The target is an HMA domain-containing protein from carrot (Daucus carota subsp. sativus).

Target sequence: MLALYFNFVFTVLISSDSAQKIELKVNMKCQKCRTEVLKAVTKVPGVDHVSANVENEVVTIIGDVDPVLVTSKVRKAGKRAEIIGVGPARREN

Starting nanobody, numbered sequentially along the chain: QVQLVESGGGLVQAGGSLRLSCAASGSISNIFDTGWYRQAPGKQRELVATIFSDGSIDYADSVKGRFTISRDNAKNTVYLQMNSLKPEDTAVYYCRHGVLRGGFLPFYWGQGTQVTVSS

Co-folded model of the target and the binder:
């Protein structure tokens, strides 16, 4: 049952042993704000996939990604962003 | 299931042109962006150009003014016109769709097409 809820976060095969899961707290309270954040994140090197939850204002990035770089890109898009988690990505499956 | 098929790669001399095509083999709704990425041996895959669903476009600095991305919605095909090619453009080029489902944005990749630019 819990595994079904996690499947939506990990739809892309993680191909690198150095892949990370980065969680950012970002001020995005509307669909347009989320779109702006997504545009910024999707351009960062190494992103395998991203999710953005407007209700809890958390962006989750999976990939071989520099956490400082992705945070900076979101801030340059005009958002307040803080790293709230960095850790190894879950193994594929 | 969606598969992306790239075409248009090949061998070309420096200064030449190629046009890459990315066609989807299945139905996709809610496309957020379609991008072209490239990977040279020993390097990380990097963005070349992307076109977002709202029509906005972003290019890597290294290709600005030489490459043009476009979309034909009737054919569900995205093109990359590559002009003034240089040897450093040599790479496998991949098409990627980002599909937005609520707050979740999975990516779908093609198999890649080789572009080789000889000096």
């Amino acid at each position: 049952m819990l595994a079904l809820y996690f499947n939506f976060v990990f739809t892309v095969l993680i191909s690198s042993d150095s892949a990370q899961k980065i969680e950012l707290k970002v001020n995005m309270k509307c669909q347009k704000c989320r779109t702006e954040v997504l545009k910024a994140v999707t351009k960062v090197p190494g992103v395998d996939h991203v999710s953005a939850n407007v209700e809890n204002e958390v962006v989750t990035i999976i990939g071989d990604v520099d956490p400082v770089l992705v945070t900076s890109k979101v801030r340059k898009a005009g958002k307040r962003a803080e790293i709230i988690g960095v850790g190894p990505a879950r193994r594929e499956n | 299931q969606v598969q992306l098929v790239e075409s248009g790669g090949g061998l070309v001399q420096a200064g030449g042109s190629l046009r890459l095509s990315c066609a989807a083999s299945g139905s996709i709704s809610n496309i957020f962006d379609t991008g072209w990425y490239r990977q040279a041996p020993g390097k990380q895959r990097e963005l070349v150009a992307t076109i977002f669903s709202d029509g906005s476009i972003d290019y890597a600095d290294s290709v600005k003014g030489r490459f043009t991305i476009s979309r034909d919605n009737a054919k569900n095909t995205v093109y990359l016109q590559m002009n003034s090619l240089k040897p450093e453009d040599t790479a496998v080029y991949y098409c990627r769709h980002g599909v937005l489902r609520g707050g979740f944005l999975p990516f779908y990749w093609g198999q890649g097409t080789q572009v080789t630019v000889s000096s």

All structures and binding effects described here were computed, and none was measured.

The first variant combined Phe32Glu, Asp33Leu and Phe104Met, and computed binding went down sharply. In the parent sequence, CDR1 Phe32 lay against the target's Thr35, Leu38 and Lys39, Asp33 grazed target Thr42, and CDR3 Phe104 rested on target His49. The variant could not be docked reliably, which left each mutation's share unknown.

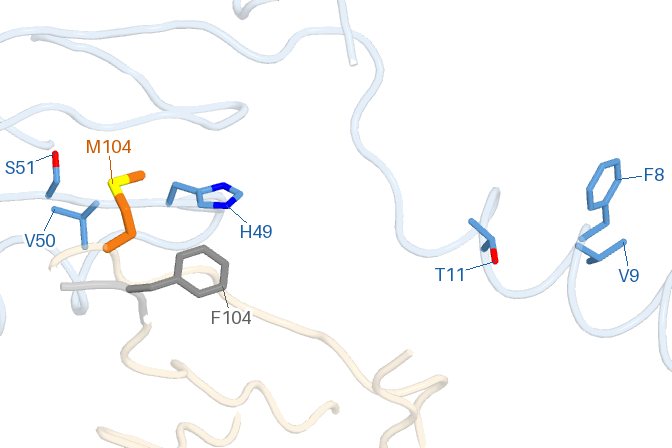
Phe104Met near target His49, Val50 and Ser51, with the old side chain gray, the new one orange and target residues blue. These views use one predicted model apiece and draw its polar contacts as dashes; the text counts only contacts that most of the models share.

With Phe32Ile, Phe52Asp and Asp58Gly, predicted affinity decreased greatly. No dependable complex emerged. The mutations removed both phenylalanines flanking target Lys39, along with a CDR2 salt bridge to target Lys43, probably stripping much of the binder's hold on that helix.

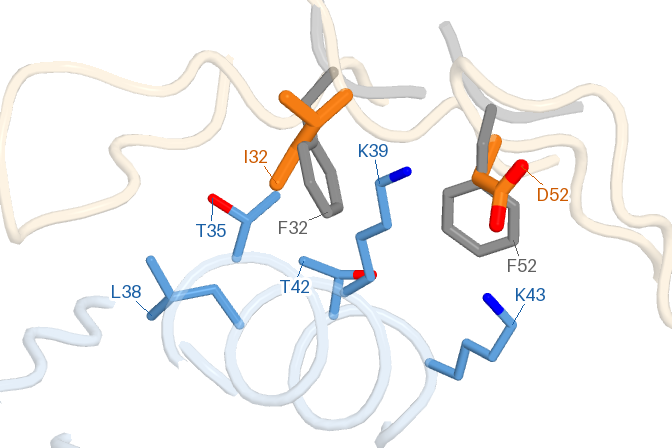
Phe32Ile and Phe52Asp beside target Leu38, Lys39 and Lys43.

A variant carrying Asp58Asn, Leu100Gln, Gly103Met and Phe107Ile was inferior by the score. Neutral Asn58 still lay against target Lys43 but lost the salt bridge, and polar Gln100 only brushed target Leu38. Ile107 kept target Val47 and Asp48 but missed Thr42 and His49, which the larger ring had reached. New contacts, including those of Met103 with target Arg34 and Asn53, apparently did not compensate.

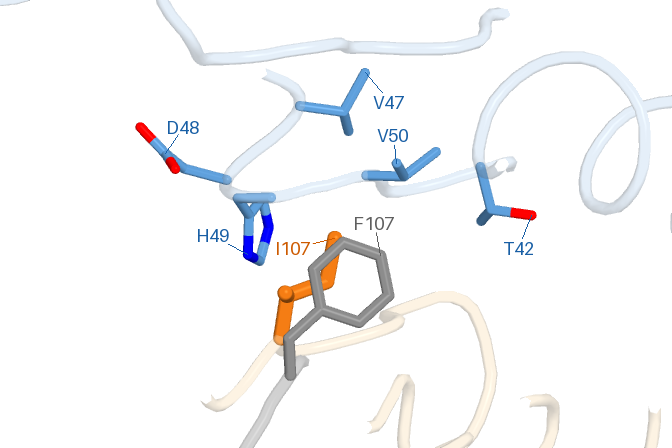
Phe107Ile among target Thr42, Val47, Asp48 and His49.

Asp54Glu, Ser56Asp, Arg96Leu and Leu100Ile together sent computed binding far down. Asp54 had formed a salt bridge and Ser56 a hydrogen bond with target Lys39, while Arg96 skimmed target Thr42 and Leu100 met target Leu38. Extra negative charge near a lysine might seem attractive, but without a trustworthy model its effect could not be separated from the CDR3 changes.

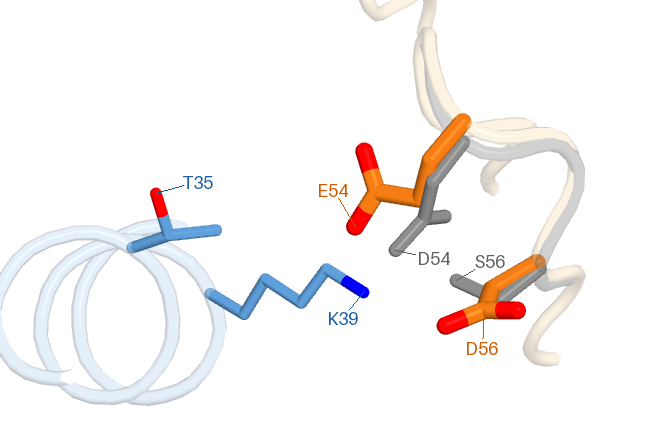
Ser56Asp and Asp54Glu near target Thr35 and Lys39, overlaid on the parent's pose.

Phe32Met alone decreased predicted affinity. Methionine kept target Leu38 and Lys39 and exchanged Thr35 for Thr42. Elsewhere, Ser56 lost its hydrogen bond to target Lys39 and Leu100 left target Leu38, suggesting that the rigid ring had helped seat the neighboring loops.

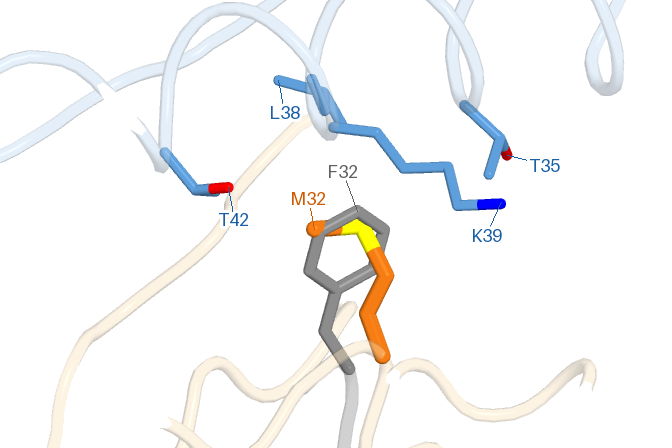
Phe32Met against target Thr35, Leu38, Lys39 and Thr42.

Phe32Ala, also tested alone, was far inferior by the score. The binder no longer had a well-defined placement. A methyl group cannot span target Thr35, Leu38 and Lys39, so the large phenyl ring appeared to be an anchor.

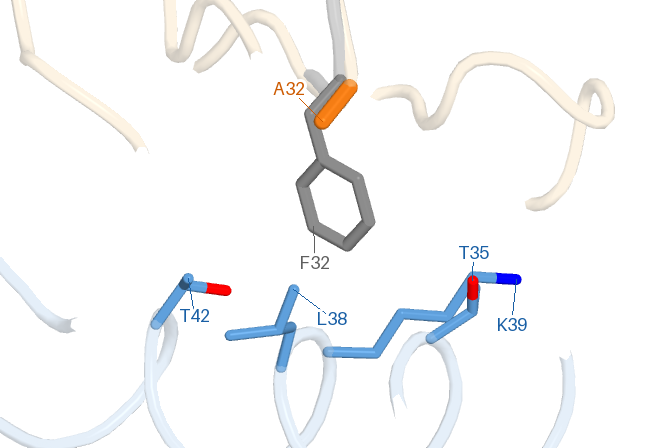
Phe32Ala near target Thr35, Leu38 and Lys39, superimposed on the parent's pose.

When Phe32Lys, Gly103Arg and Phe104Arg were combined, predicted affinity decreased steeply. Gly103 had made a backbone hydrogen bond with target Ala52, and Phe104 had covered target His49. The new arrangement was uncertain, though losing the Phe32 ring and adding positive charge near target Lys39 and Arg34 were plausible liabilities.

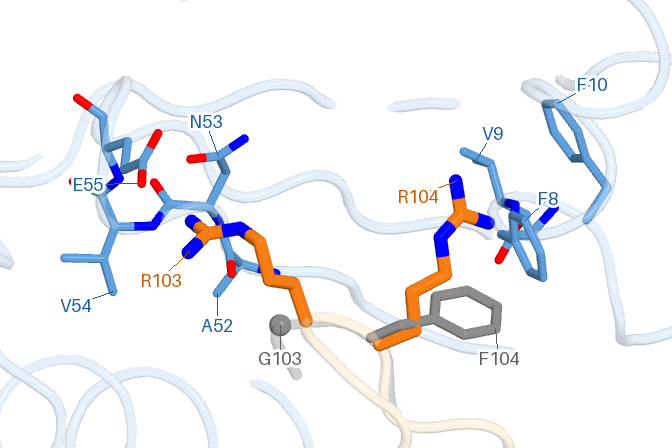
Phe104Arg and Gly103Arg near target Phe8, Ala52 and Asn53, laid onto the parent's pose.

For Asp33Asn, Phe52Pro, Phe104Val and Leu105Trp, computed binding went down by a wide margin. Leu105 had touched target Leu38 while pairing its backbone with target Val50. Tryptophan may have crowded that space, and proline may have distorted CDR2 beside target Lys39, but no credible complex was available to check either idea.

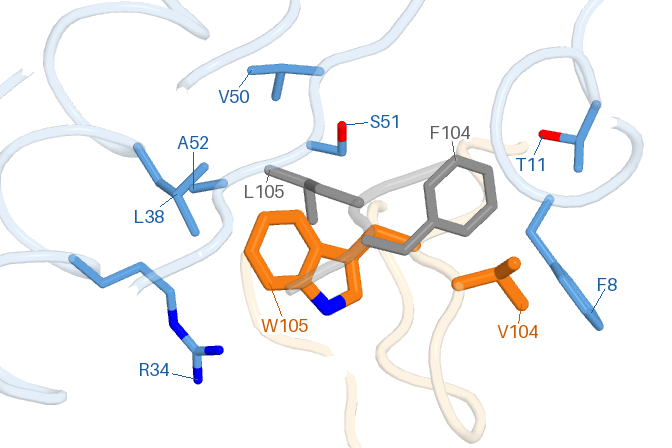
Leu105Trp and Phe104Val near target Leu38, Val50 and Ser51, placed on the parent's pose.

Asp33Glu, Phe52Tyr and Leu100Tyr left predicted affinity essentially unchanged. Glu33 remained marginal at target Thr42, and Tyr52 preserved the ring against target Lys39. Tyr100 added target Arg34 to its Leu38 contact, while Phe32 slipped off target Thr35. Aromatic residues seemed tolerated at 52 and 100, but the parent sequence was retained.

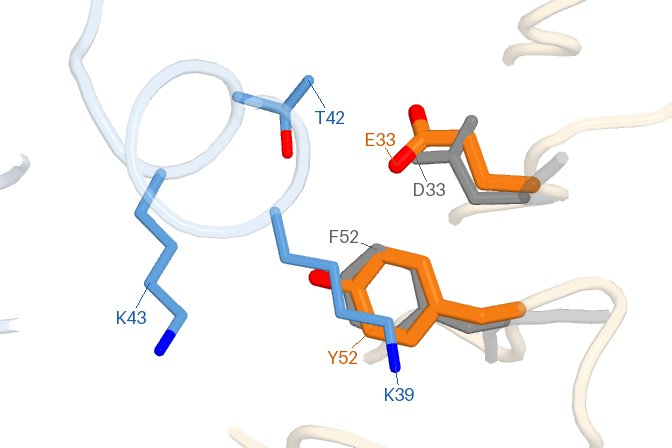
Phe52Tyr and Asp33Glu beside target Lys39, Thr42 and Lys43.

The combination of Phe32His, Phe52Gln, Asp58Glu and Leu100Phe proved much inferior by the score. Its contacts could not be assigned reliably. Glu58 preserved the charge facing target Lys43 and Phe100 stayed hydrophobic, so the polar replacements for the two rings around target Lys39 were the likelier culprits.

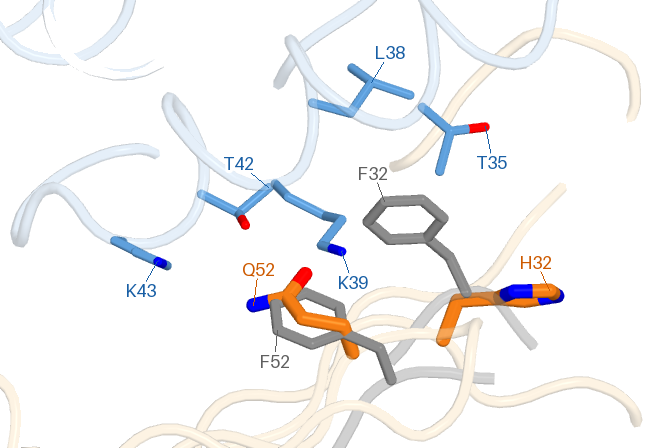
Phe32His and Phe52Gln around target Leu38, Lys39 and Thr42.

With the single mutation Pro106Ser, computed binding went up sharply. Both proline and serine only grazed target His49, and the changes lay elsewhere. Phe32 gained target Thr42, framework Tyr37 hydrogen-bonded to that residue's backbone, and Phe104 settled on target Ser51. Meanwhile, Gly102 lost its hydrogen bond to target Arg34, and Leu105 left target Leu38. Proline restricts the backbone, so its removal may have let CDR3 fit the target's strand better. This variant became the parent sequence.

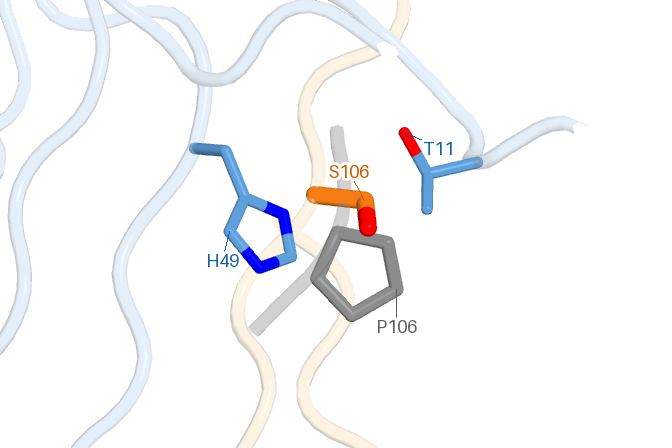
Pro106Ser near target Thr11 and His49.

On that background, Asp33Asn, Leu100Phe and Gly103Phe increased predicted affinity. Asn33 now rested on target Thr42, and Phe100 maintained the contact with target Leu38. Phe103 traded a backbone hydrogen bond for packing across target Ser51, Ala52 and Asn53. Tyr37 and Arg96 gained hydrogen bonds to the backbone of target Lys43 and Val44, respectively, although Phe32 and Leu105 left target Thr42 and framework Gln44 left target Pro45. No single mutation could be credited, and all three were carried forward.

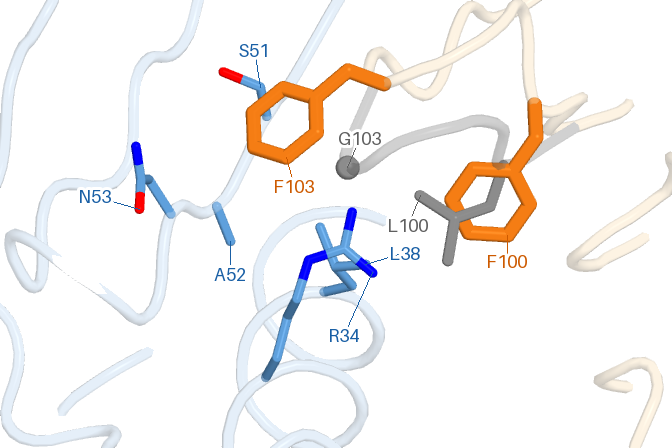
Gly103Phe and Leu100Phe beside target Leu38, Ser51, Ala52 and Asn53.

The variant with Ser29Thr, Thr34Ala, Phe103Asp and Phe104Ile was superior by the score and became the parent sequence. Binder positions 29 and 34 made no lasting target contact before or after. Both phenylalanines had leaned on target Ser51, whereas Asp103 and Ile104 only skimmed that strand. Asp103 lay near target Arg34, a possible electrostatic benefit, but the contacts did not explain the gain.

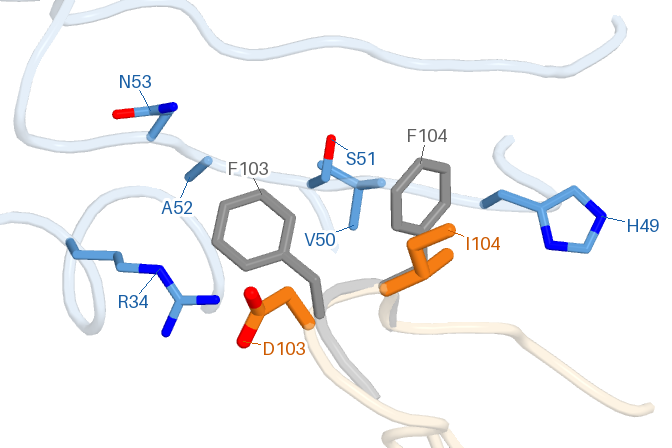
Phe103Asp and Phe104Ile near target Arg34, His49, Val50 and Ser51.

Leu105Asn made computed binding go down. In this parent, Leu105 again touched target Leu38 as well as Val50. Asparagine preserved the packing and backbone hydrogen bond with Val50 but lost Leu38, suggesting that a polar amide suited this hydrophobic spot less well than leucine.

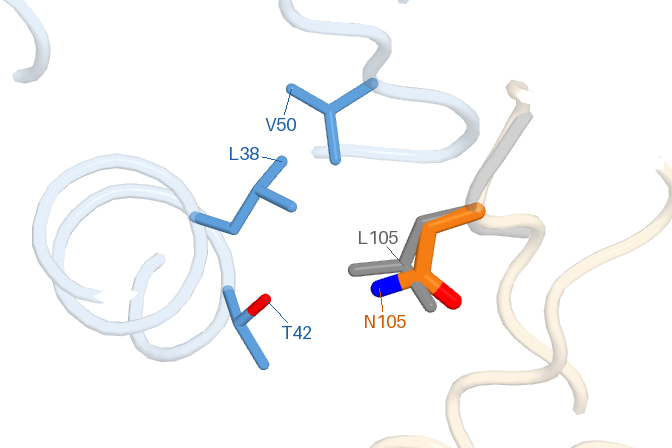
Leu105Asn among target Leu38, Thr42 and Val50.

Predicted affinity decreased with Asp54Asn, Phe100Leu, Ser106Tyr and Phe107Val. Asn54 gave up the salt bridge to target Lys39, and Leu100 did not hold target Leu38. Ser106 had by now formed a hydrogen bond to target His49, which Tyr106 replaced with packing. Val107 retained the backbone pairing with target Asp48 but fell short of Thr42 and Val50. Any of these losses could have contributed.

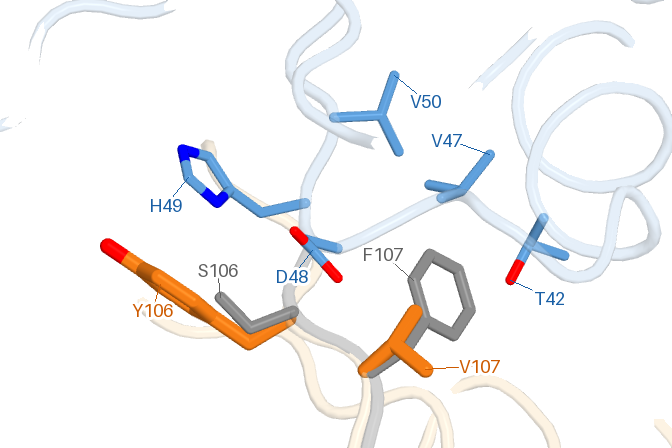
Phe107Val and Ser106Tyr along target Thr42, Val47, Asp48, His49 and Val50.

After Phe100Asp, Asp103Gln, Ile104Trp and Phe107Lys, computed binding went down heavily. Asp100 lost target Leu38, and Lys107 lost target Val47 and Val50 despite hydrogen-bonding to the Thr42 backbone. Gln103 gained a hydrogen bond to target Ser51, and Trp104 spread across the sheet to target Thr60 and Ile62. These additions probably could not offset replacing two hydrophobic rings with charges.

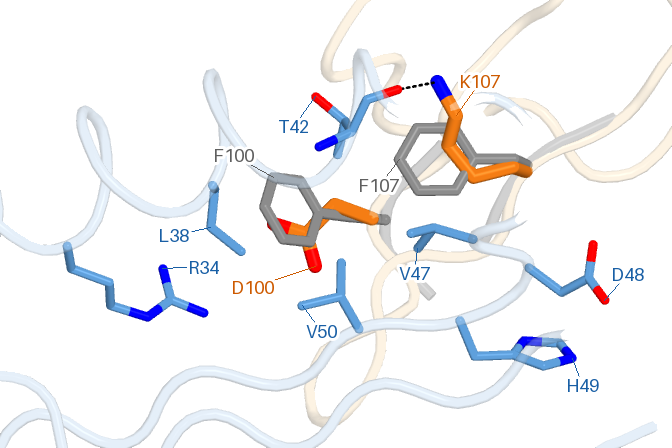
Phe107Lys and Phe100Asp near target Leu38, Thr42, Val47 and Val50.

The best design overall carried Ser29Thr, Asp33Asn, Thr34Ala, Leu100Phe, Gly103Asp, Phe104Ile and Pro106Ser. Its predicted affinity was far above that of the starting nanobody, and its interface was modelled with confidence.

Final sequence: QVQLVESGGGLVQAGGSLRLSCAASGSITNIFNAGWYRQAPGKQRELVATIFSDGSIDYADSVKGRFTISRDNAKNTVYLQMNSLKPEDTAVYYCRHGVFRGDILSFYWGQGTQVTVSS

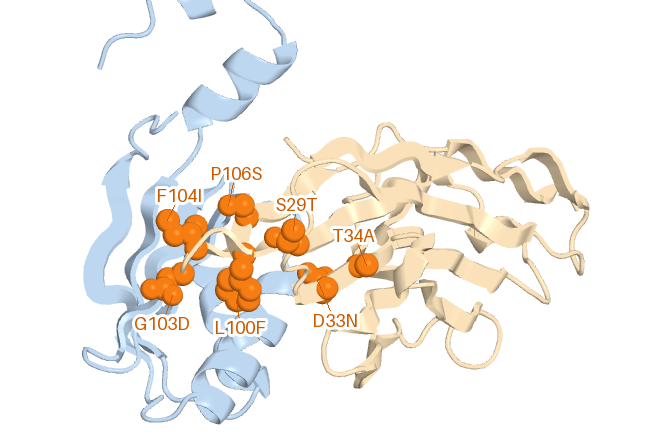
The final complex, with the target pale blue, the binder pale orange and side chains that differ from the start as orange spheres.

The predictions favored a binder that gripped both the target's helix and the adjacent strand. On the helix, they favored phenylalanine at binder position 32 against target Leu38 and Lys39, with aromatic rings also at 52 and 100. Asp54 and Ser56 paired with target Lys39, and Asp58 with target Lys43. Asn33 touched target Thr42, while Tyr37 and Arg96 hydrogen-bonded to the target backbone at the helix's end and, with Trp109, rested on target Pro45.

Along the strand, they favored hydrophobic Leu105 and Phe107, whose backbones paired with target Val50 and Asp48, with serine rather than proline between them. Large rings at 103 and 104 were dispensable. The clearest things to avoid were methionine or alanine at 32 and asparagine at 105. Evidence from combined mutations also argued, less firmly, against removing the ring at 52 or 107, neutralizing Asp54 or Asp58, and placing charges at 100 or 107.